Reading a nanobody interface through its substitutions

The target is a DUF6894 domain-containing protein from Methylobacterium soli, possibly one domain of it: MPRYTFTVVFGTEAVEQPFVRSLGDADAAWQAARVMIRELMTATADARLISAAMIVTDAAGEIVFELPFAEVMT

The starting binder is a 122-residue nanobody: DVQLVESGGGSVQAGGSLRLSCAASGRTSDILQVAWFRQAPGKEREFVVAIVLMIGSKSYADSVKGRFTISVDNAKDTVYLQMNSLKPEDTAVYYCAAELLQLDDDDELVYWGLGTQVTVSS

Computed backbone of the complex, before any changes:
Amino acid sequence: MPRYTFTVVFGTEAVEQPFVRSLGDADAAWQAARVMIRELMTATADARLISAAMIVTDAAGEIVFELPFAEVMT
Amino acid sequence: DVQLVESGGGSVQAGGSLRLSCAASGRTSDILQVAWFRQAPGKEREFVVAIVLMIGSKSYADSVKGRFTISVDNAKDTVYLQMNSLKPEDTAVYYCAAELLQLDDDDELVYWGLGTQVTVSS
Repeated sequence: MPRYTFTVVFGTEAVEQPFVRSLGDADAAWQAARVMIRELMTATADARLISAAMIVTDAAGEIVFELPFAEVMT
Repeated sequence: DVQLVESGGGSVQAGGSLRLSCAASGRTSDILQVAWFRQAPGKEREFVVAIVLMIGSKSYADSVKGRFTISVDNAKDTVYLQMNSLKPEDTAVYYCAAELLQLDDDDELVYWGLGTQVTVSS
């Protein structure tokens, strides 16, 4: 299964601990990113998350997509 | 499943320092958040500190702010609690807990270690 890396960025700064998942395809990675964003927004009141984005890369390091936190609504 | 093993507890005089470790194994890539709790004899378990791993956001109980510091070594799947300026009221069993990211419904989302004793004498 393809491996995807999920990284949260605040502007141009990436945080230290990306999540890594093996998922069937990029659509599965997009769905997982949405769940991760919702869980993060529930776990903390960190104001930086309003302007944050999740960048998902493949095993070669190529960007598959970028998903702003603001676009994920409950 | 996630297993958590605490270490680094012991006895120290007031004003001293200890560093606790919480080593995680198993589904460590699923961990959203790690927290330290403590429980003194005859008291309820109380929150000490937490870190949301993916973003490094930290929360401290007021009673430990400025004295305790949480940190992470991702290469070792280990979370540390540096405890400085210890007081007798810090005496307790310290537990680490891991909350997992829920990508699917259901089961146990929170896992606990067995605890490590910290004793601070006057």

The site spans a helical face of the target, including V35, M36, E39, L40 and A43, the strand residues F6, V8, F19 and R21, and loop residues such as V15, Q17 and T44. Numbering runs sequentially along each chain and follows no antibody scheme.

At the start, the binder's CDR2 loop sets M54 and I55 against a hydrophobic patch around target V8, with hydrogen bonds from I55 to target R48 and from S57 to target T44. In CDR1, D30 pairs with target R21 and L32 rests on target L40. CDR3 brings L101 and L103 to the helical face.

Nothing here is measured in a lab: every structure is predicted, and every effect is judged by computation. Each variant is built on the running best and compared with it, and all substitutions are in the binder.

Q: What do L53P, K58I and D105P do together?

A: Predicted binding is unchanged. Proline at CDR2 position 53 sits more snugly against target Q17 than the leucine does, while positions 58 and 105 have no lasting contact with the target before or after. The starting design remains the running best.

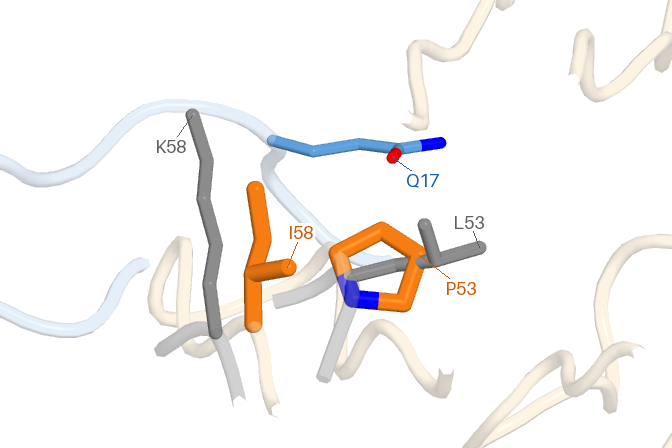
L53P and K58I with target Q17, showing old side chains in gray, new ones in orange and target residues in blue. Dashes in these pictures mark polar contacts in a single prediction; some don't hold up in repeat predictions, and the text doesn't count them.

Q: What about V52L, a slightly longer side chain in CDR2?

A: The variant is expected to bind about as well, and it is not kept. Valine only grazes target L40, A43 and T44, whereas leucine reaches them properly. There seems to be room for the extra carbon, but closer contact does not always bring a predicted gain.

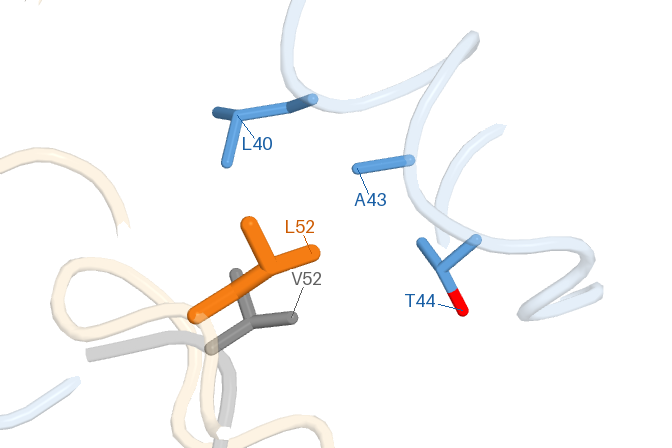
V52L with target L40, A43 and T44.

Q: Does S29T in CDR1 make a difference?

A: Predicted binding stays level. Serine brushes target F19, and threonine brushes both F19 and V20. An added methyl group probably matters little at the rim of the interface, and the serine stays.

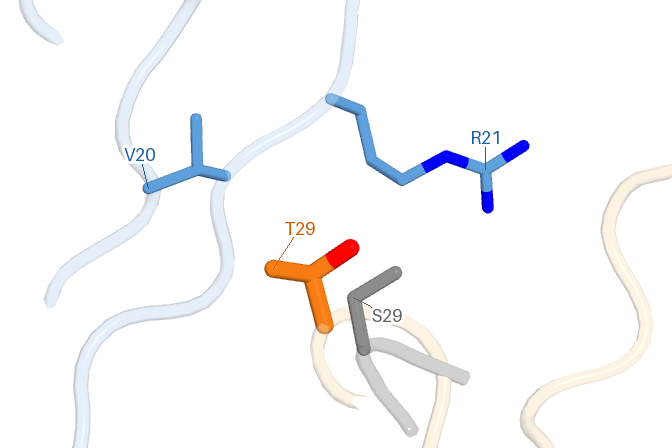
S29T with target V20 and R21.

Q: How does the combination of I31V, L32I and L101N fare?

A: It is predicted to diminish binding sharply and is discarded. In the running best, I31 skims target F19, L32 lies on target L40, and L101 nestles among target F19, M36 and E39. The variant cannot be placed reliably, so its contacts are unknown. Putting a polar asparagine in a largely greasy spot is a plausible cause, though the CDR1 substitutions may contribute.

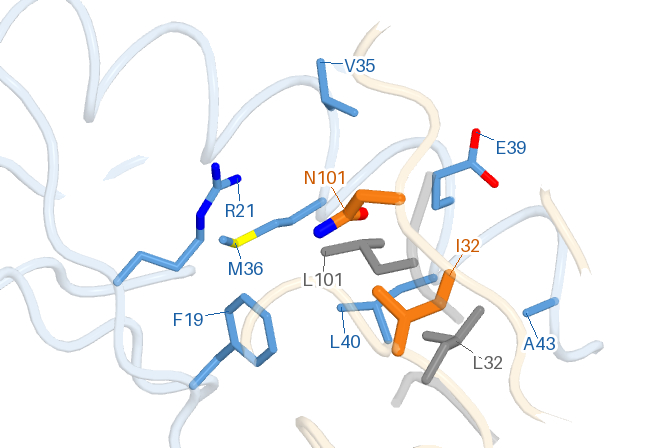
L101N and L32I with target F19, R21, V35, M36, E39, L40 and A43.

Q: What happens with Q33K, L53P and E99R?

A: Predicted binding is improved. In CDR3, E99 has no stable partner, but R99 forms a salt bridge with target E39. In CDR1, a glancing contact between Q33 and target A43 becomes a hydrogen bond from K33 to that residue's backbone. P53, like the leucine, only brushes target Q17. Elsewhere, L32 gains contact with target F19, V52 with target T44, and S57 hydrogen-bonds to target D46.

Replacing a negative charge with a positive one near a target glutamate makes chemical sense, although no substitution is isolated here. All three enter the new running best.

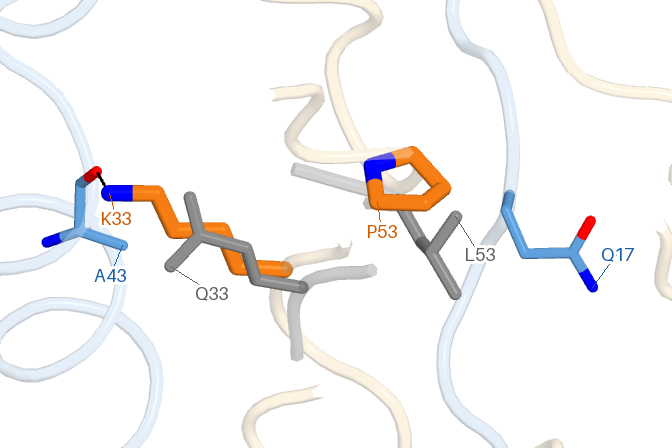
L53P and Q33K with target Q17 and A43.

Q: What does G56P do to CDR2?

A: It leaves predicted binding where it was. Glycine has no consistent contact, while proline makes a backbone hydrogen bond to target R48. However, neighboring I55 loses its own bond to R48 and its contact with target V8. The gain and losses may cancel, and glycine is retained.

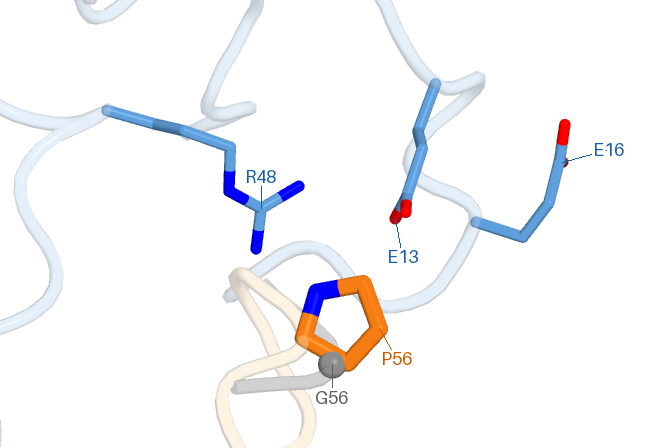
G56P with target E13, E16 and R48.

Q: What is the effect of L101S in CDR3?

A: This variant is expected to be a weaker binder and is dropped. Serine still meets target F19 and hydrogen-bonds to target E39, but it gives up the leucine's contact with target M36. The R99 salt bridge disappears too, as do the contacts of L32 with target F19 and V52 with target T44. A small polar group apparently cannot replace the nonpolar bulk here, even with a hydrogen bond to offer.

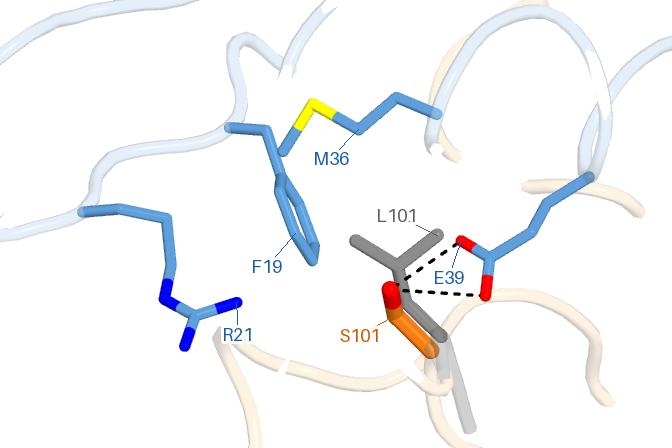
L101S with target F19, R21, M36 and E39.

Q: And G56M?

A: No real change in binding is predicted. The long methionine makes only light contact with target Q17 and R48, and framework residue N74 loses its contact with Q17. The added bulk seems to find no pocket to fill, and it is not carried forward.

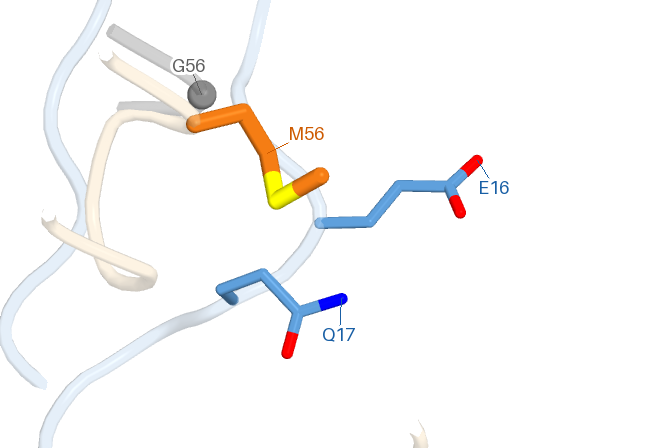
G56M with target E16 and Q17.

Q: Where do S29E, I55V and L109R lead?

A: Together they are predicted to boost binding. V55 keeps the isoleucine's contacts with target V8 and L49 and its backbone bond to target R48, while trading target F10 for L40. E29 stays at the rim near target F19, and CDR3 position 109 has no steady partner with either side chain. R99 adds a hydrogen bond to target T42, but L32 slips from target F19 and S57 loses its bond to target D46.

The smaller valine may seat CDR2 better, though these mixed changes do not single out a cause. This variant becomes the running best, with all three substitutions.

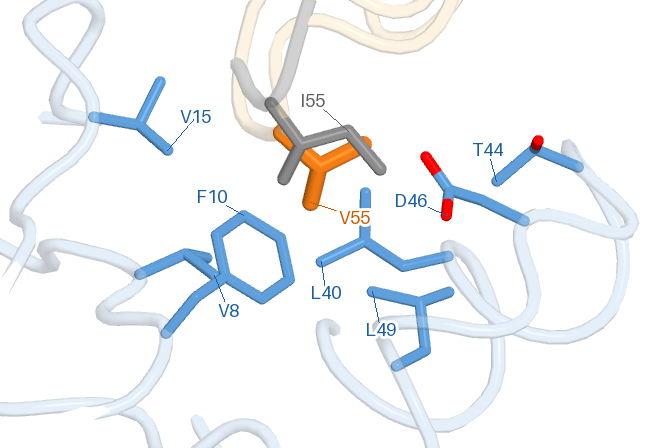
I55V with target V8, F10, V15, L40, T44, D46 and L49.

Q: How does P53K compare?

A: Predicted binding is reduced. In the running best, proline now sits firmly against target Q17, which lysine only grazes. Binder S57 also switches its hydrogen bond from target T44 to D46. Proline may help by holding the loop in shape, or a charged side chain may simply suit this spot poorly. P53 stays.

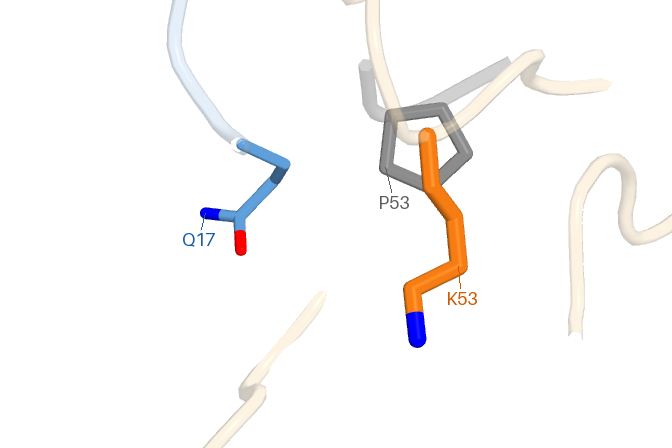
P53K with target Q17.

Q: What comes of I31M, R99H and L101R?

A: The variant is expected to be a much weaker binder and is set aside. H99 loses the arginine's links to target E39 and T42. R101 forms a salt bridge with E39 instead, but it leaves target M36 and brings its positive charge close to target R21. M31 loses a faint contact with target F19, and L103 comes away from target A32 and V35. A salt bridge to E39 is apparently not enough when the surrounding fit is lost.

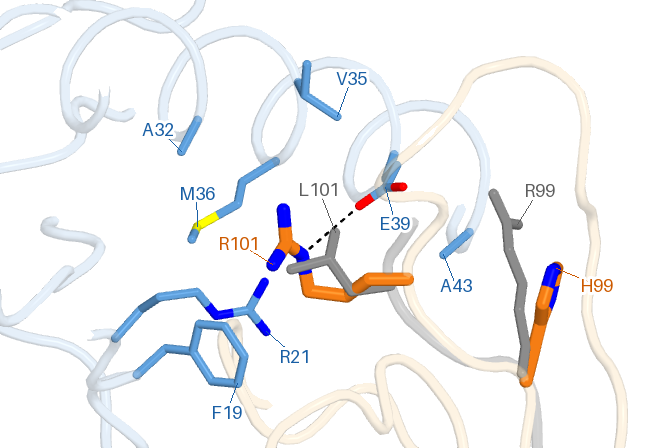
L101R and R99H with target F19, R21, A32, V35, M36, E39 and A43.

Q: What does I31R do by itself?

A: It is predicted to diminish binding, so I31 remains. The isoleucine only skims target F19, the arginine finds no lasting partner, and L103 loses contact with target A32. These small changes do not fully explain the result. I31 may support the shape of the binder's own loops.

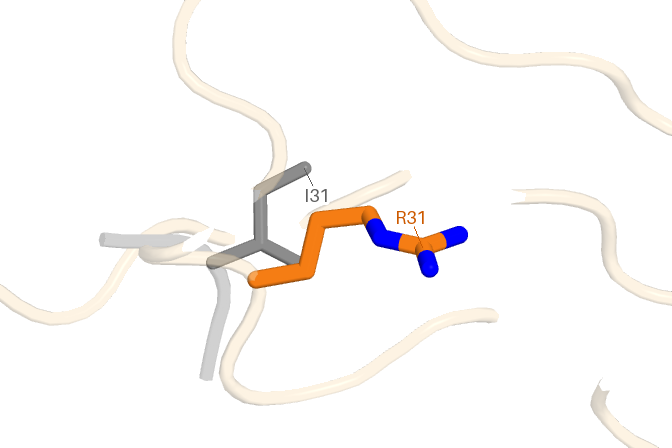
I31R, with no target residue near enough to be drawn.

Q: How about D30I, R99N and L101R?

A: Predicted binding is greatly reduced, and none of them is kept. D30, lightly touching target F19 and R21 in the running best, becomes an isoleucine lying against target V35 and M36. N99 loses the bonds to target E39 and T42, while R101 swaps the leucine's packing for a salt bridge with E39.

The whole binder shifts. Its T28 and E29 gain backbone bonds to target R21 and I31 settles on target F19, but L32 leaves target L40, and K33 and V52 lose their hold on target A43. The new contacts appear to be poor compensation for that grip on the helix.

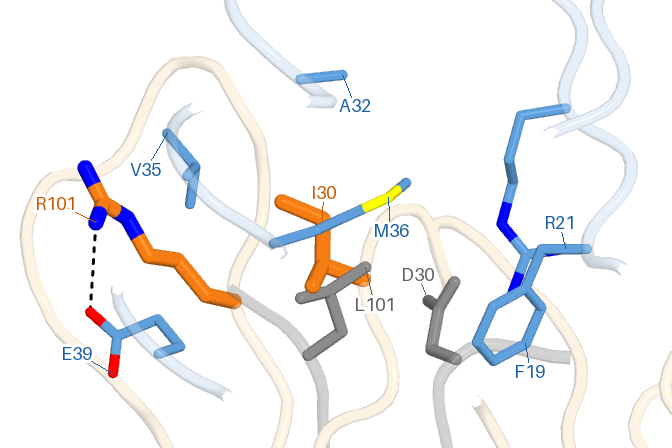
L101R and D30I with target F19, R21, A32, V35, M36 and E39.

Q: What follows from D30T, K33D and V55T?

A: A large drop in binding is predicted, and the running best stands. T30 only brushes target F19. T55 keeps the valine's contacts, though it brings a hydroxyl into a hydrophobic patch. D33 loses the lysine's hydrogen bond to target A43. Binder R109 takes over the salt bridge to target E39 from R99, V52 leaves A43, and S57 loses its bond to target T44. The charge reversal at 33 could be disturbing this region, but any of the three may share the blame.

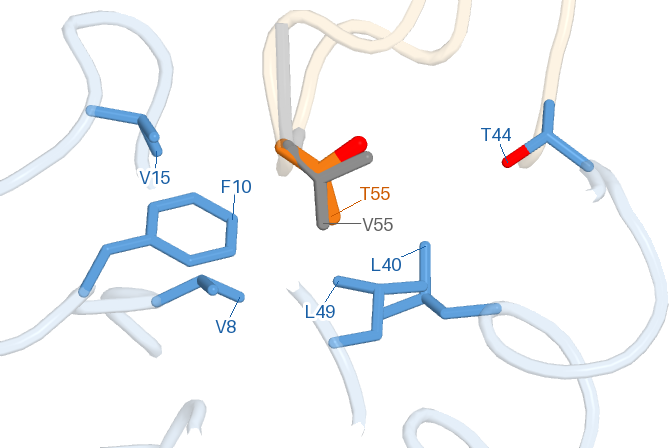
V55T with target V8, F10, V15, L40, T44 and L49.

Q: What is the result of V52P, L101P and Q102L?

A: The combination is predicted to diminish binding severely and goes no further. Beforehand, V52 rests on target A43, L101 fills the space by target F19, M36 and E39, and Q102 lightly meets target V35 and E39. Afterward, no trustworthy binding position emerges. Proline restricts the backbone and removes its hydrogen-bond donor, so it could distort either loop.

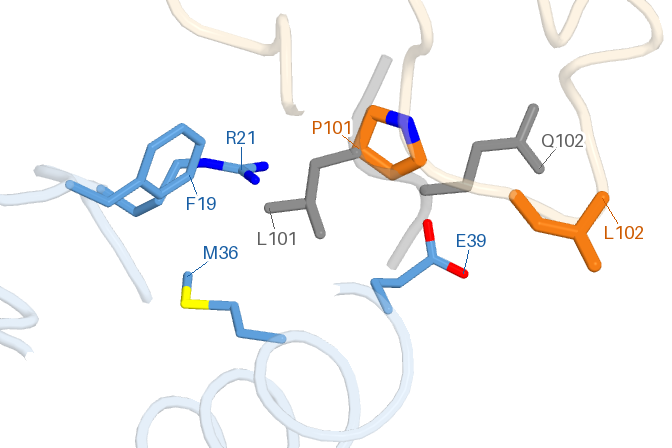
Q102L and L101P, laid onto the earlier design's pose, with target F19, R21, M36 and E39.

Q: What does G56A do?

A: This variant is expected to be a much stronger binder and becomes the running best. Glycine only grazes target V15 and R48, whereas alanine fits against V15 and makes a backbone hydrogen bond to R48. Binder V55 keeps its own bond to R48.

A methyl group may be just enough to fill the gap and steady a flexible backbone without displacing its neighbors. Proline and methionine, which brought no predicted gain, each cost a contact elsewhere. They were tried before position 55 became valine, however, so the comparison is imperfect.

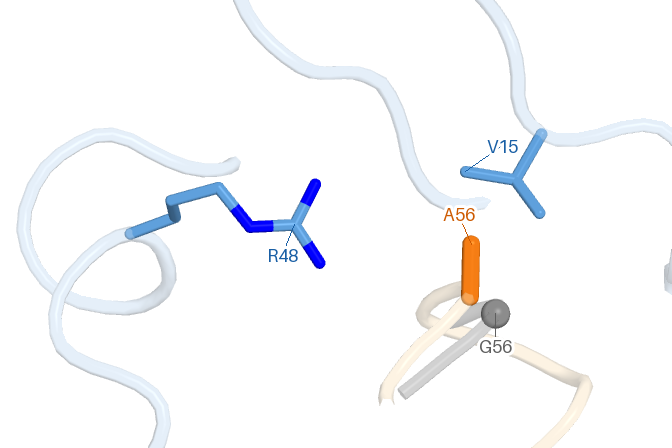
G56A with target V15 and R48.

Q: How do L32D, P53L and S57Y fare together?

A: Predicted binding is heavily reduced, and they are not adopted. In the running best, L32 lies against target E39 and L40, P53 against target Q17, and S57 against target T44 and D46, with a hydrogen bond to T44. The variant yields no dependable pose. An aspartate beside a glutamate and a leucine would be chemically awkward, and tyrosine may be too large for the serine's place, but the effects cannot be separated.

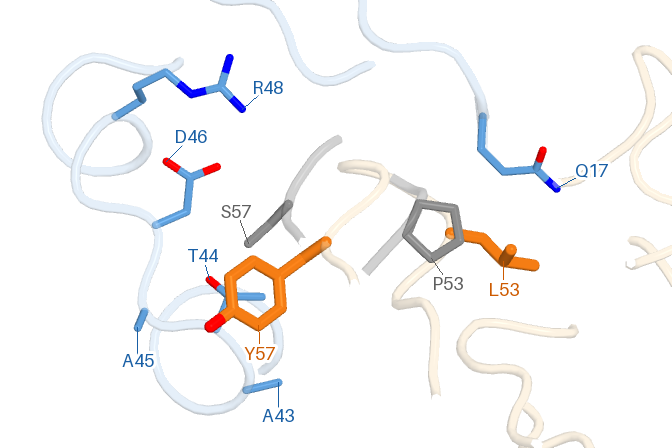
S57Y and P53L with target Q17, A43, T44, A45, D46 and R48.

The best design overall carries S29E, Q33K, L53P, I55V, G56A, E99R and L109R. Its interface is modelled with confidence, and it is predicted to bind far better than the start.

Its sequence is: DVQLVESGGGSVQAGGSLRLSCAASGRTEDILKVAWFRQAPGKEREFVVAIVPMVASKSYADSVKGRFTISVDNAKDTVYLQMNSLKPEDTAVYYCAARLLQLDDDDERVYWGLGTQVTVSS

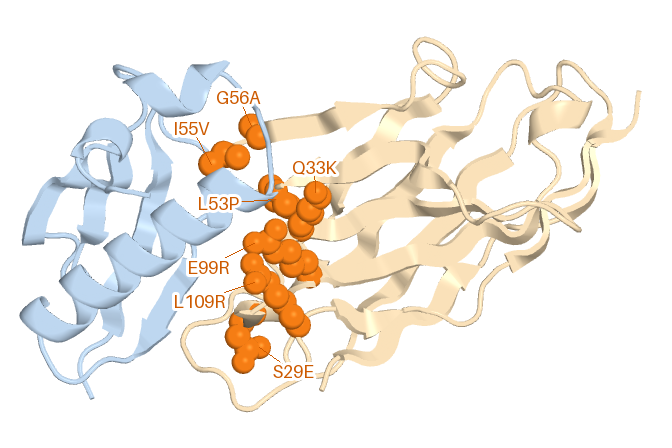
The final complex, with the target in pale blue, the binder in pale orange and side chains that differ from the start as orange spheres.

So what does this target want? The predictions favor a CDR2 that covers the hydrophobic patch around target V8, F19, L40 and L49 with M54 (never varied here) and V55. Next to them, they favor a small alanine at 56 against target V15, with the backbones of 55 and 56 bonding to target R48. P53 meets target Q17, and S57 bonds to target T44.

Along the helix, the favored design has nonpolar side chains at 32, 52, 101 and 103, an arginine at 99 for target E39 and T42, and a lysine at 33 for the backbone of target A43. D30 pairs with target R21 at the edge.

The predictions argue against serine at 101, lysine at 53 and arginine at 31, each tested alone. With less certainty, because they come in combinations, they also disfavor other replacements of L101, the loss of R99, and acidic residues at 32 or 33.